Q: What are the starting sequences?

A: The target is the chemotaxis protein CheW from a Bacillota bacterium: MERLTKNRQVVIFKLGEKEYGIPILSVQEIIRPQSPTKLPNSPGFIRGIISLRGKVIPIIDLAQRFGIMASSATYERRYIVIEVRGNTVGIIVDSVSEVLAVVDDNIKPPVENLGFFDTRYISGILTRDEGLVILIDIEKIFLEDELLALQEAGTETQEP

The binder is a nanobody: QVQLVESGGGVVQPGRSLRLSCAASGSISNINTMGWYRQAPGKQRELVASIDIRDGTINYADSVKGRFTISRDNSKNTMYLQMNSLKPEDTAVYYCYALRLSYEDDDDPTFTTYWGQGTQVTVSS

Predicted structure:
Amino acid sequence: MERLTKNRQVVIFKLGEKEYGIPILSVQEIIRPQSPTKLPNSPGFIRGIISLRGKVIPIIDLAQRFGIMASSATYERRYIVIEVRGNTVGIIVDSVSEVLAVVDDNIKPPVENLGFFDTRYISGILTRDEGLVILIDIEKIFLEDELLALQEAGTETQEP
Amino acid sequence: QVQLVESGGGVVQPGRSLRLSCAASGSISNINTMGWYRQAPGKQRELVASIDIRDGTINYADSVKGRFTISRDNSKNTMYLQMNSLKPEDTAVYYCYALRLSYEDDDDPTFTTYWGQGTQVTVSS
Repeated sequence: MERLTKNRQVVIFKLGEKEYGIPILSVQEIIRPQSPTKLPNSPGFIRGIISLRGKVIPIIDLAQRFGIMASSATYERRYIVIEVRGNTVGIIVDSVSEVLAVVDDNIKPPVENLGFFDTRYISGILTRDEGLVILIDIEKIFLEDELLALQEAGTETQEP
Repeated sequence: QVQLVESGGGVVQPGRSLRLSCAASGSISNINTMGWYRQAPGKQRELVASIDIRDGTINYADSVKGRFTISRDNSKNTMYLQMNSLKPEDTAVYYCYALRLSYEDDDDPTFTTYWGQGTQVTVSS
């Protein structure tokens, strides 16, 4: 919320009981899950890789990354394929609800103590009739070391 | 599987008008939203206008409200952006876009964004 919002639409998804939003411009597509190929020696939040139309894409357990309990129901689970700092990755979400136009009046700065969640990743809180949506800053959800691991996972990796 | 083709860009003087067109073809069932984004040099792409295909809800960026009008011709699968009272700040590449959302197709993505190639609009003083 520190700067003008340039994306006026967000994709709304669930992790556990809470709703999150990411900029539509970062989303390439949303697909049904495919079984990832597990990588040896990768960070725990990287579930593995998939092939999507010949492109190798790392799959990220976003609930684990944020320290949140994912839903046990899996049939609504989706992968959101996003671009972050030139890297294509898939994030696992419990469901995808809608695409919502963001109205500036309804965006508040993040409050302290959003449970276990580190507020570095939060660009704002969207208030609407159905409740709160936590707006995620895609550019900040990965540290530099984590981005390097994602780039290595998206290329040829060693097998044990 | 959806193709979007923009036309109507050009160079105009401030205060003049342009009308952009976006022709949609291919597998256009289940398109949820159509609209326009723009990208000025050195800036991020920003929403200009959108229309929800299902209920007709229209959104405009604050910077274009009252000057730009989005519309559709369903018989030609064509969307328009009428741009009046153009300002130098409107100079950008304008992109048509479409959102496809479908939970019904097992073989297709649940959500896909399609983009046109872009058309340049230049407003020179």

Numbering runs sequentially along each chain rather than following an antibody scheme. All structures and effects on binding described here are computed, not measured.

Q: Where does the nanobody sit?

A: Its CDR3 lies along the target's Q28 to R32 stretch and against a hydrophobic patch formed by V11, I24, V27, I30 and V99. Framework residues Y37, R45, L47 and W115 meet the target's Q9 or L25. Each variant is compared with its parent, the best design so far.

Q: What happens with S50D and T110Y?

A: S50, in CDR2, only grazes the target's Q9. T110, in CDR3, pairs backbones with the target's I30, packs against it and hydrogen-bonds to R78. The pair is predicted to be harmful, and no reliable pose emerges. The new charge or the bulky ring could be responsible, so the parent stays.

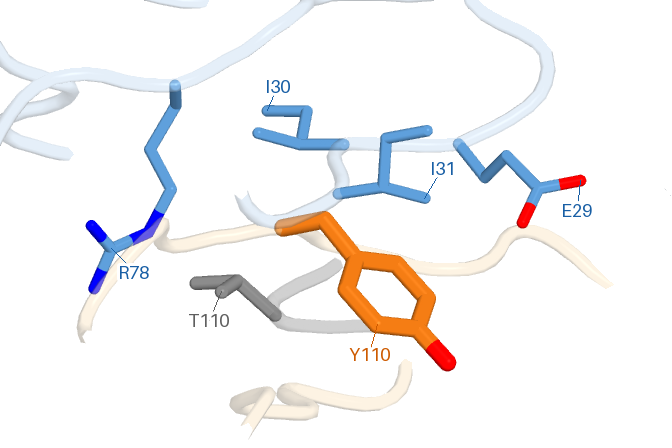
T110Y overlaid on the parent's pose near the target's I30 and R78, with the old side chain gray, the new one orange and target residues blue. Dashes in these pictures mark polar contacts in a single prediction; a bond that most other predictions lack is treated as absent in the text.

Q: And F111M?

A: F111, in CDR3, covers the target's hydrophobic patch and pairs backbones with I30. Predicted affinity decreases, and the binding mode becomes uncertain. In this parent, flexible methionine may hold the patch less well than a ring. The mutation is set aside.

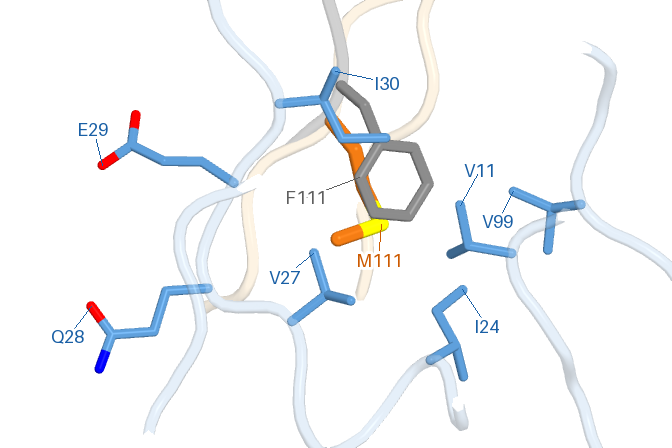
F111M beside the target's V11, I24, V27, I30 and V99.

Q: What about P109F together with F111M?

A: F111 sits on that patch, while CDR3's P109 merely brushes the target's E29 to I31. The combination is predicted to be helpful and becomes the parent.

The pose shifts. F109 packs on the target's I30, V96 and E98, and its backbone hydrogen-bonds to R78. M111 keeps phenylalanine's contacts except V99. The binder's D108 gains salt bridges to R32 and R78, and its D62 a hydrogen bond to T5, while its Y103 lets go. Since F111M alone is unfavorable, the new ring at 109 probably makes the difference, though P109F is never tried alone.

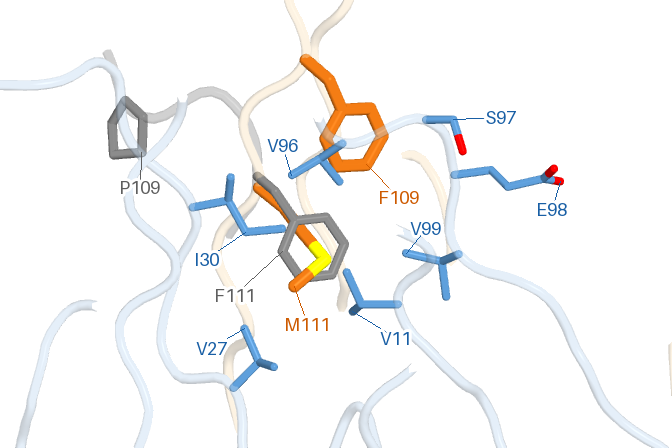
P109F and F111M with the target's V11, I30, V96, E98 and V99.

Q: How do N59W and M111I fare?

A: N59, in CDR2, packs against and hydrogen-bonds to the target's K6, and M111 lies on the patch. Predicted affinity decreases sharply, with no dependable pose. Tryptophan's bulk or isoleucine's branching may fit poorly, but their effects cannot be separated. Neither is kept.

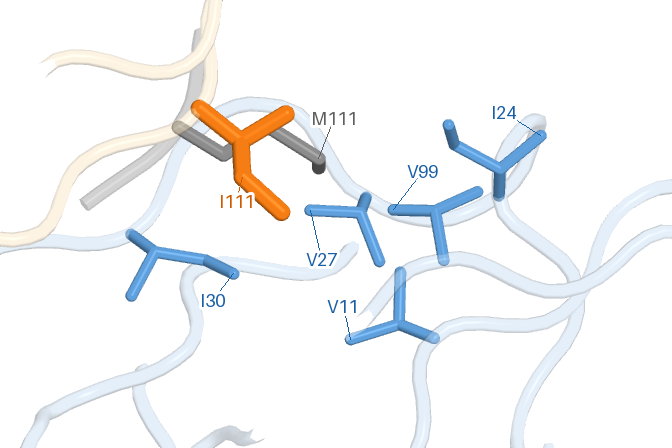
M111I among the target's V11, I24, V27 and I30.

Q: What of Y97T with T113W?

A: Both are in CDR3. Y97 hydrogen-bonds to the target's Q9. T113 packs on the target's I24, hydrogen-bonds to the backbone of V27 and Q28, and pairs its own backbone with Q28. The variant is predicted to be very damaging and is dropped. Its placement is unresolved, though tryptophan could plausibly crowd the paired backbones.

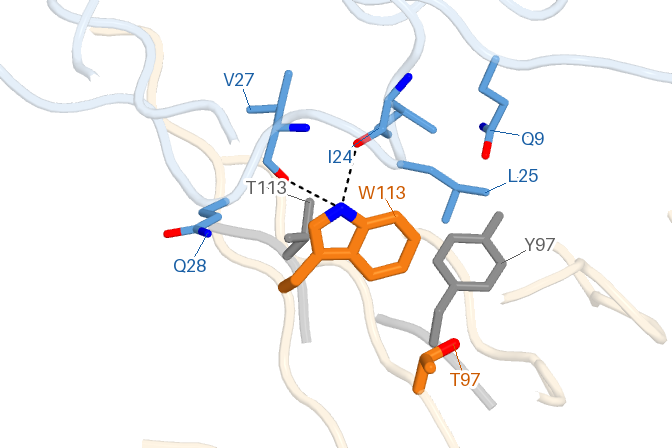
Y97T and T113W near the target's Q9, I24, V27 and Q28.

Q: What does M111K do?

A: M111 touches the target's V11, I24, V27 and I30. The mutation is predicted to be highly harmful, and methionine stays. No clear pose results. Lysine has a similar length, but burying its charge among hydrocarbon side chains is probably costly.

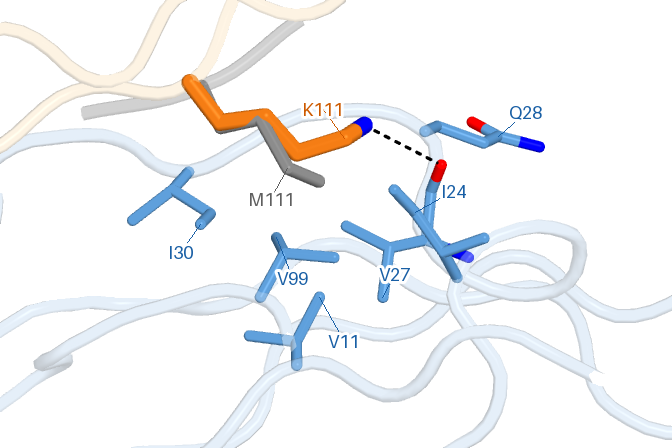
M111K facing the target's V11, I24, V27 and I30.

Q: And N59E, D108Q and F109N together?

A: N59 contacts the target's K6, D108 forms salt bridges with R32 and R78, and F109 rests on I30, V96 and E98. Predicted affinity decreases greatly, leaving no trustworthy pose, and the parent stands. Losing the ring's packing is one possible cause, but no single mutation can be blamed.

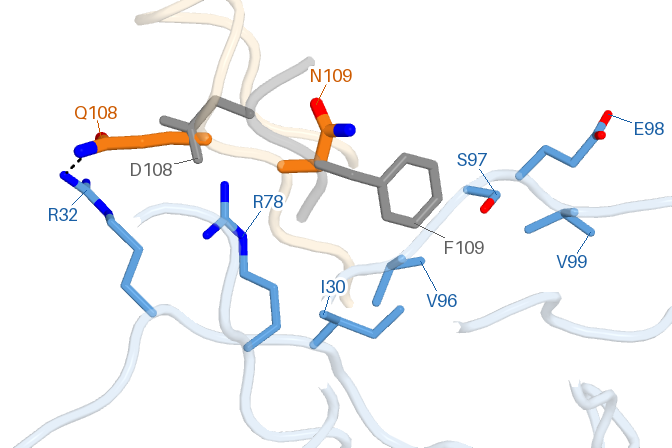
D108Q and F109N near the target's I30, R32, R78 and V96.

Q: What comes of N59G with M111Y?

A: These replace the side chains on the target's K6 and on its hydrophobic patch. The pair is predicted to be strongly damaging and is discarded. The model cannot settle on a pose. Glycine gives up side-chain contact, while tyrosine may push a hydroxyl into nonpolar surroundings.

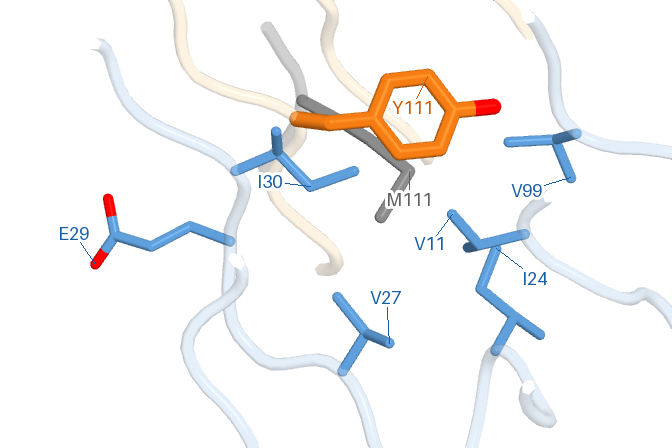
M111Y superimposed on the parent's pose by the target's V11, I24, V27 and I30.

Q: How about T110D?

A: In this parent, T110 packs against the target's R32. Predicted affinity decreases steeply, so threonine remains. There is no reliable structure to explain why. A nearby arginine might seem to welcome aspartate, but threonine's branched shape may suit this extended stretch better.

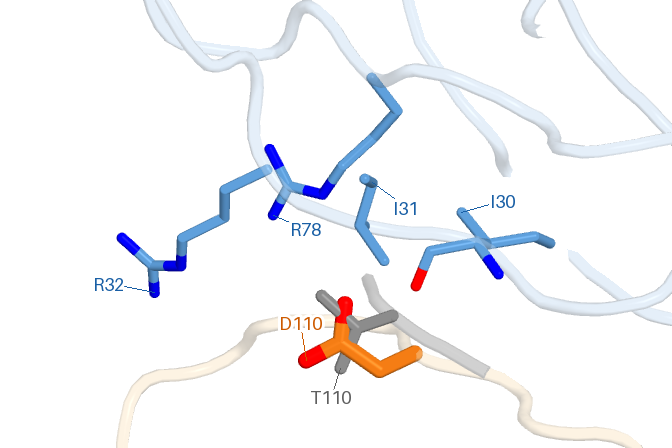
T110D beside the target's I30, I31, R32 and R78.

Q: And F109I?

A: F109 lies across the target's I30, V96 and E98. Isoleucine is predicted to be very harmful and is not kept. The pose becomes doubtful. Hydrophobicity alone seems insufficient here, perhaps because the surface needs a ring's reach and flat face.

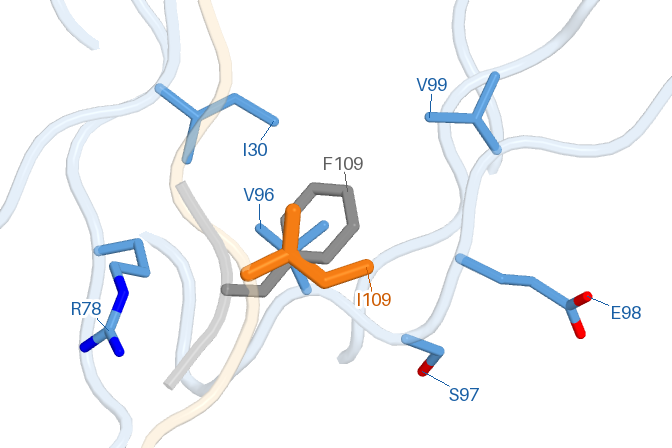
F109I with the target's I30, V96 and E98.

Q: What is the effect of T113S?

A: T113 packs on the target's I24 and hydrogen-bonds to the backbone of V27 and Q28. The mutation is predicted to be damaging, with an uncertain pose, and the parent is unchanged. Serine keeps the hydroxyl but lacks the methyl, which suggests that packing or branching matters.

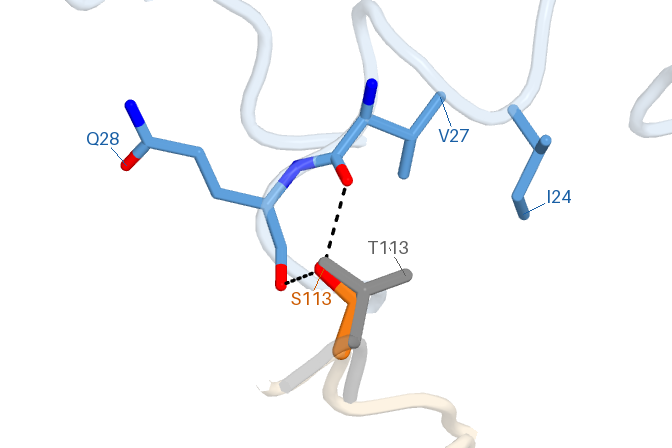
T113S next to the target's I24, V27 and Q28.

Q: What about I58T with T113V?

A: I58, in CDR2, has no lasting contact with the target, and T113 has the contacts just described. Predicted affinity increases, and both mutations carry forward.

V113 loses the hydroxyl's hydrogen bonds but keeps the packing on the target's I24 and the backbone pairing with Q28. The binder's T110 regains packing on I30, and its D62 releases T5. T58 stays off the interface. Valine's branched, nonpolar shape plausibly suits the site, although I58T could contribute indirectly.

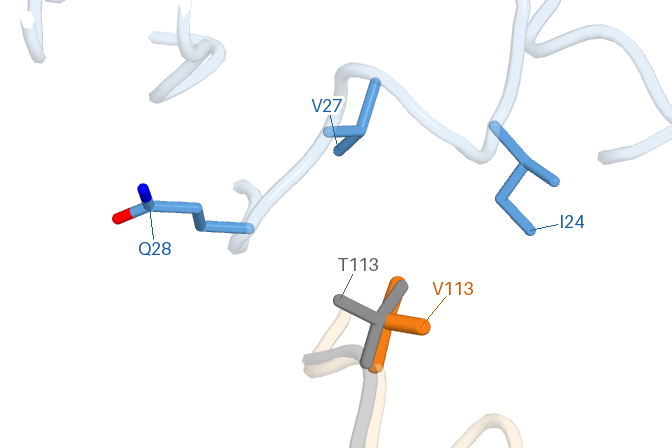
T113V against the target's I24, V27 and Q28.

Q: How does L99V fare?

A: L99, in CDR3, packs on the target's I24. Shortening it is predicted to be severely damaging, so leucine stays. No convincing pose is found, and valine may simply be too short to reach the patch.

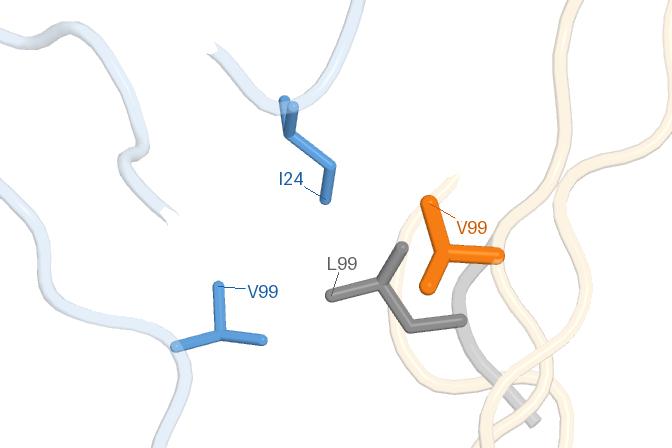
L99V near the target's I24 and V99.

Q: And D108S?

A: D108 forms salt bridges with the target's R32 and R78. The mutation is predicted to be highly advantageous and enters the parent.

S108 hydrogen-bonds to the backbone of the target's E76 and V96 and packs on E76, R78 and S95. The binder's F109 now pairs backbones with V96, and its E104 takes up a salt bridge with R32. A small, neutral side chain probably tucks in closer than aspartate can, while the arginine still finds a partner.

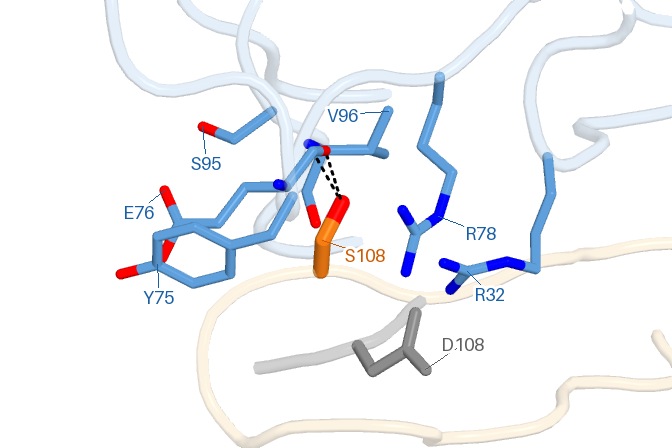
D108S among the target's R32, E76, R78, S95 and V96.

Q: What happens with Y97E, L101K and T112R?

A: All are in CDR3. Y97 packs against and hydrogen-bonds to the target's Q9, L101 makes no steady contact, and T112 skims Q28 and E29. Together they are predicted to be helpful and form the new parent.

E97 hardly reaches the target, but K101 packs on V99, and R112 on E29, despite the like charge of R53 nearby. The binder's Y37 adds packing on Q9, and its V113 on V27. M111 trades I24 for V99, and F109 loses its backbone pairing with V96. The long side chains' added packing may explain the gain, but none is tested alone.

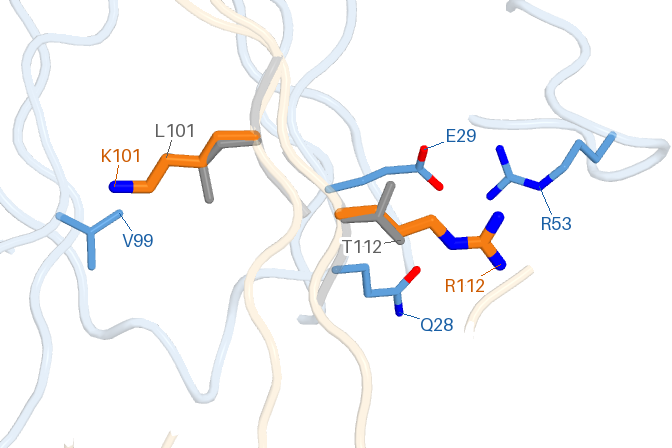
L101K and T112R with the target's E29, R53 and V99.

Q: What about E97Y, K101M and S108P?

A: E97 only brushes the target's Q9 and I24, K101 packs on V99, and S108 hydrogen-bonds to the backbone of E76 and V96. Predicted affinity decreases greatly, and the parent is retained.

Y97 recovers its hydrogen bond to Q9 and M101 still touches V99, but P108 has no stable contact. The binder's D107 gains a salt bridge with R78, while its L47 loses N7 and R8. Proline cannot donate hydrogen bonds, making it a likely but unproven cause.

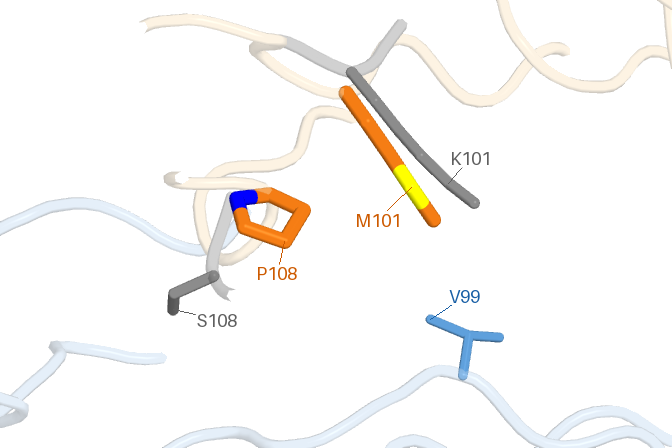
K101M and S108P near the target's V99, with the old binder laid onto the new pose.

Q: Which design is best overall?

A: The one carrying I58T, Y97E, L101K, D108S, P109F, F111M, T112R and T113V. Its predicted affinity is far above the start's, and its interface is modelled with confidence.

Its sequence is: QVQLVESGGGVVQPGRSLRLSCAASGSISNINTMGWYRQAPGKQRELVASIDIRDGTTNYADSVKGRFTISRDNSKNTMYLQMNSLKPEDTAVYYCEALRKSYEDDDSFTMRVYWGQGTQVTVSS

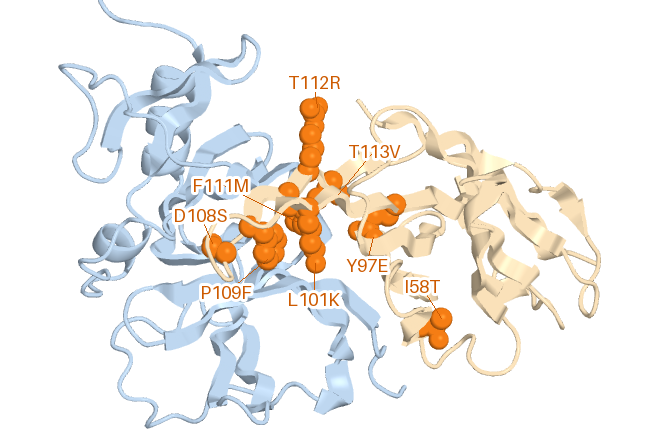
The whole final complex, with the target pale blue, the binder pale orange and side chains that differ from the start as orange spheres.

Q: What does this target want from a binder?

A: The predictions favor a CDR3 that pairs backbones with the target's Q28 and I30 and covers the neighboring hydrophobic patch. On the binder, that means leucine at 99, a small hydrogen-bonding serine at 108, an aromatic ring at 109, threonine at 110, methionine at 111 when F109 is present, and a small branched residue such as valine at 113. The binder's E104 pairs with the target's R32, while its framework holds N7 to Q9 and L25.

They disfavor lysine at 111, aspartate at 110, and smaller side chains at 99, 109 or 113. Proline at 108, tyrosine at 110, isoleucine or tyrosine at 111 and tryptophan at 113 are suspect, but appear only alongside other mutations. A salt bridge need not be preserved when a neutral residue is predicted to fit more closely.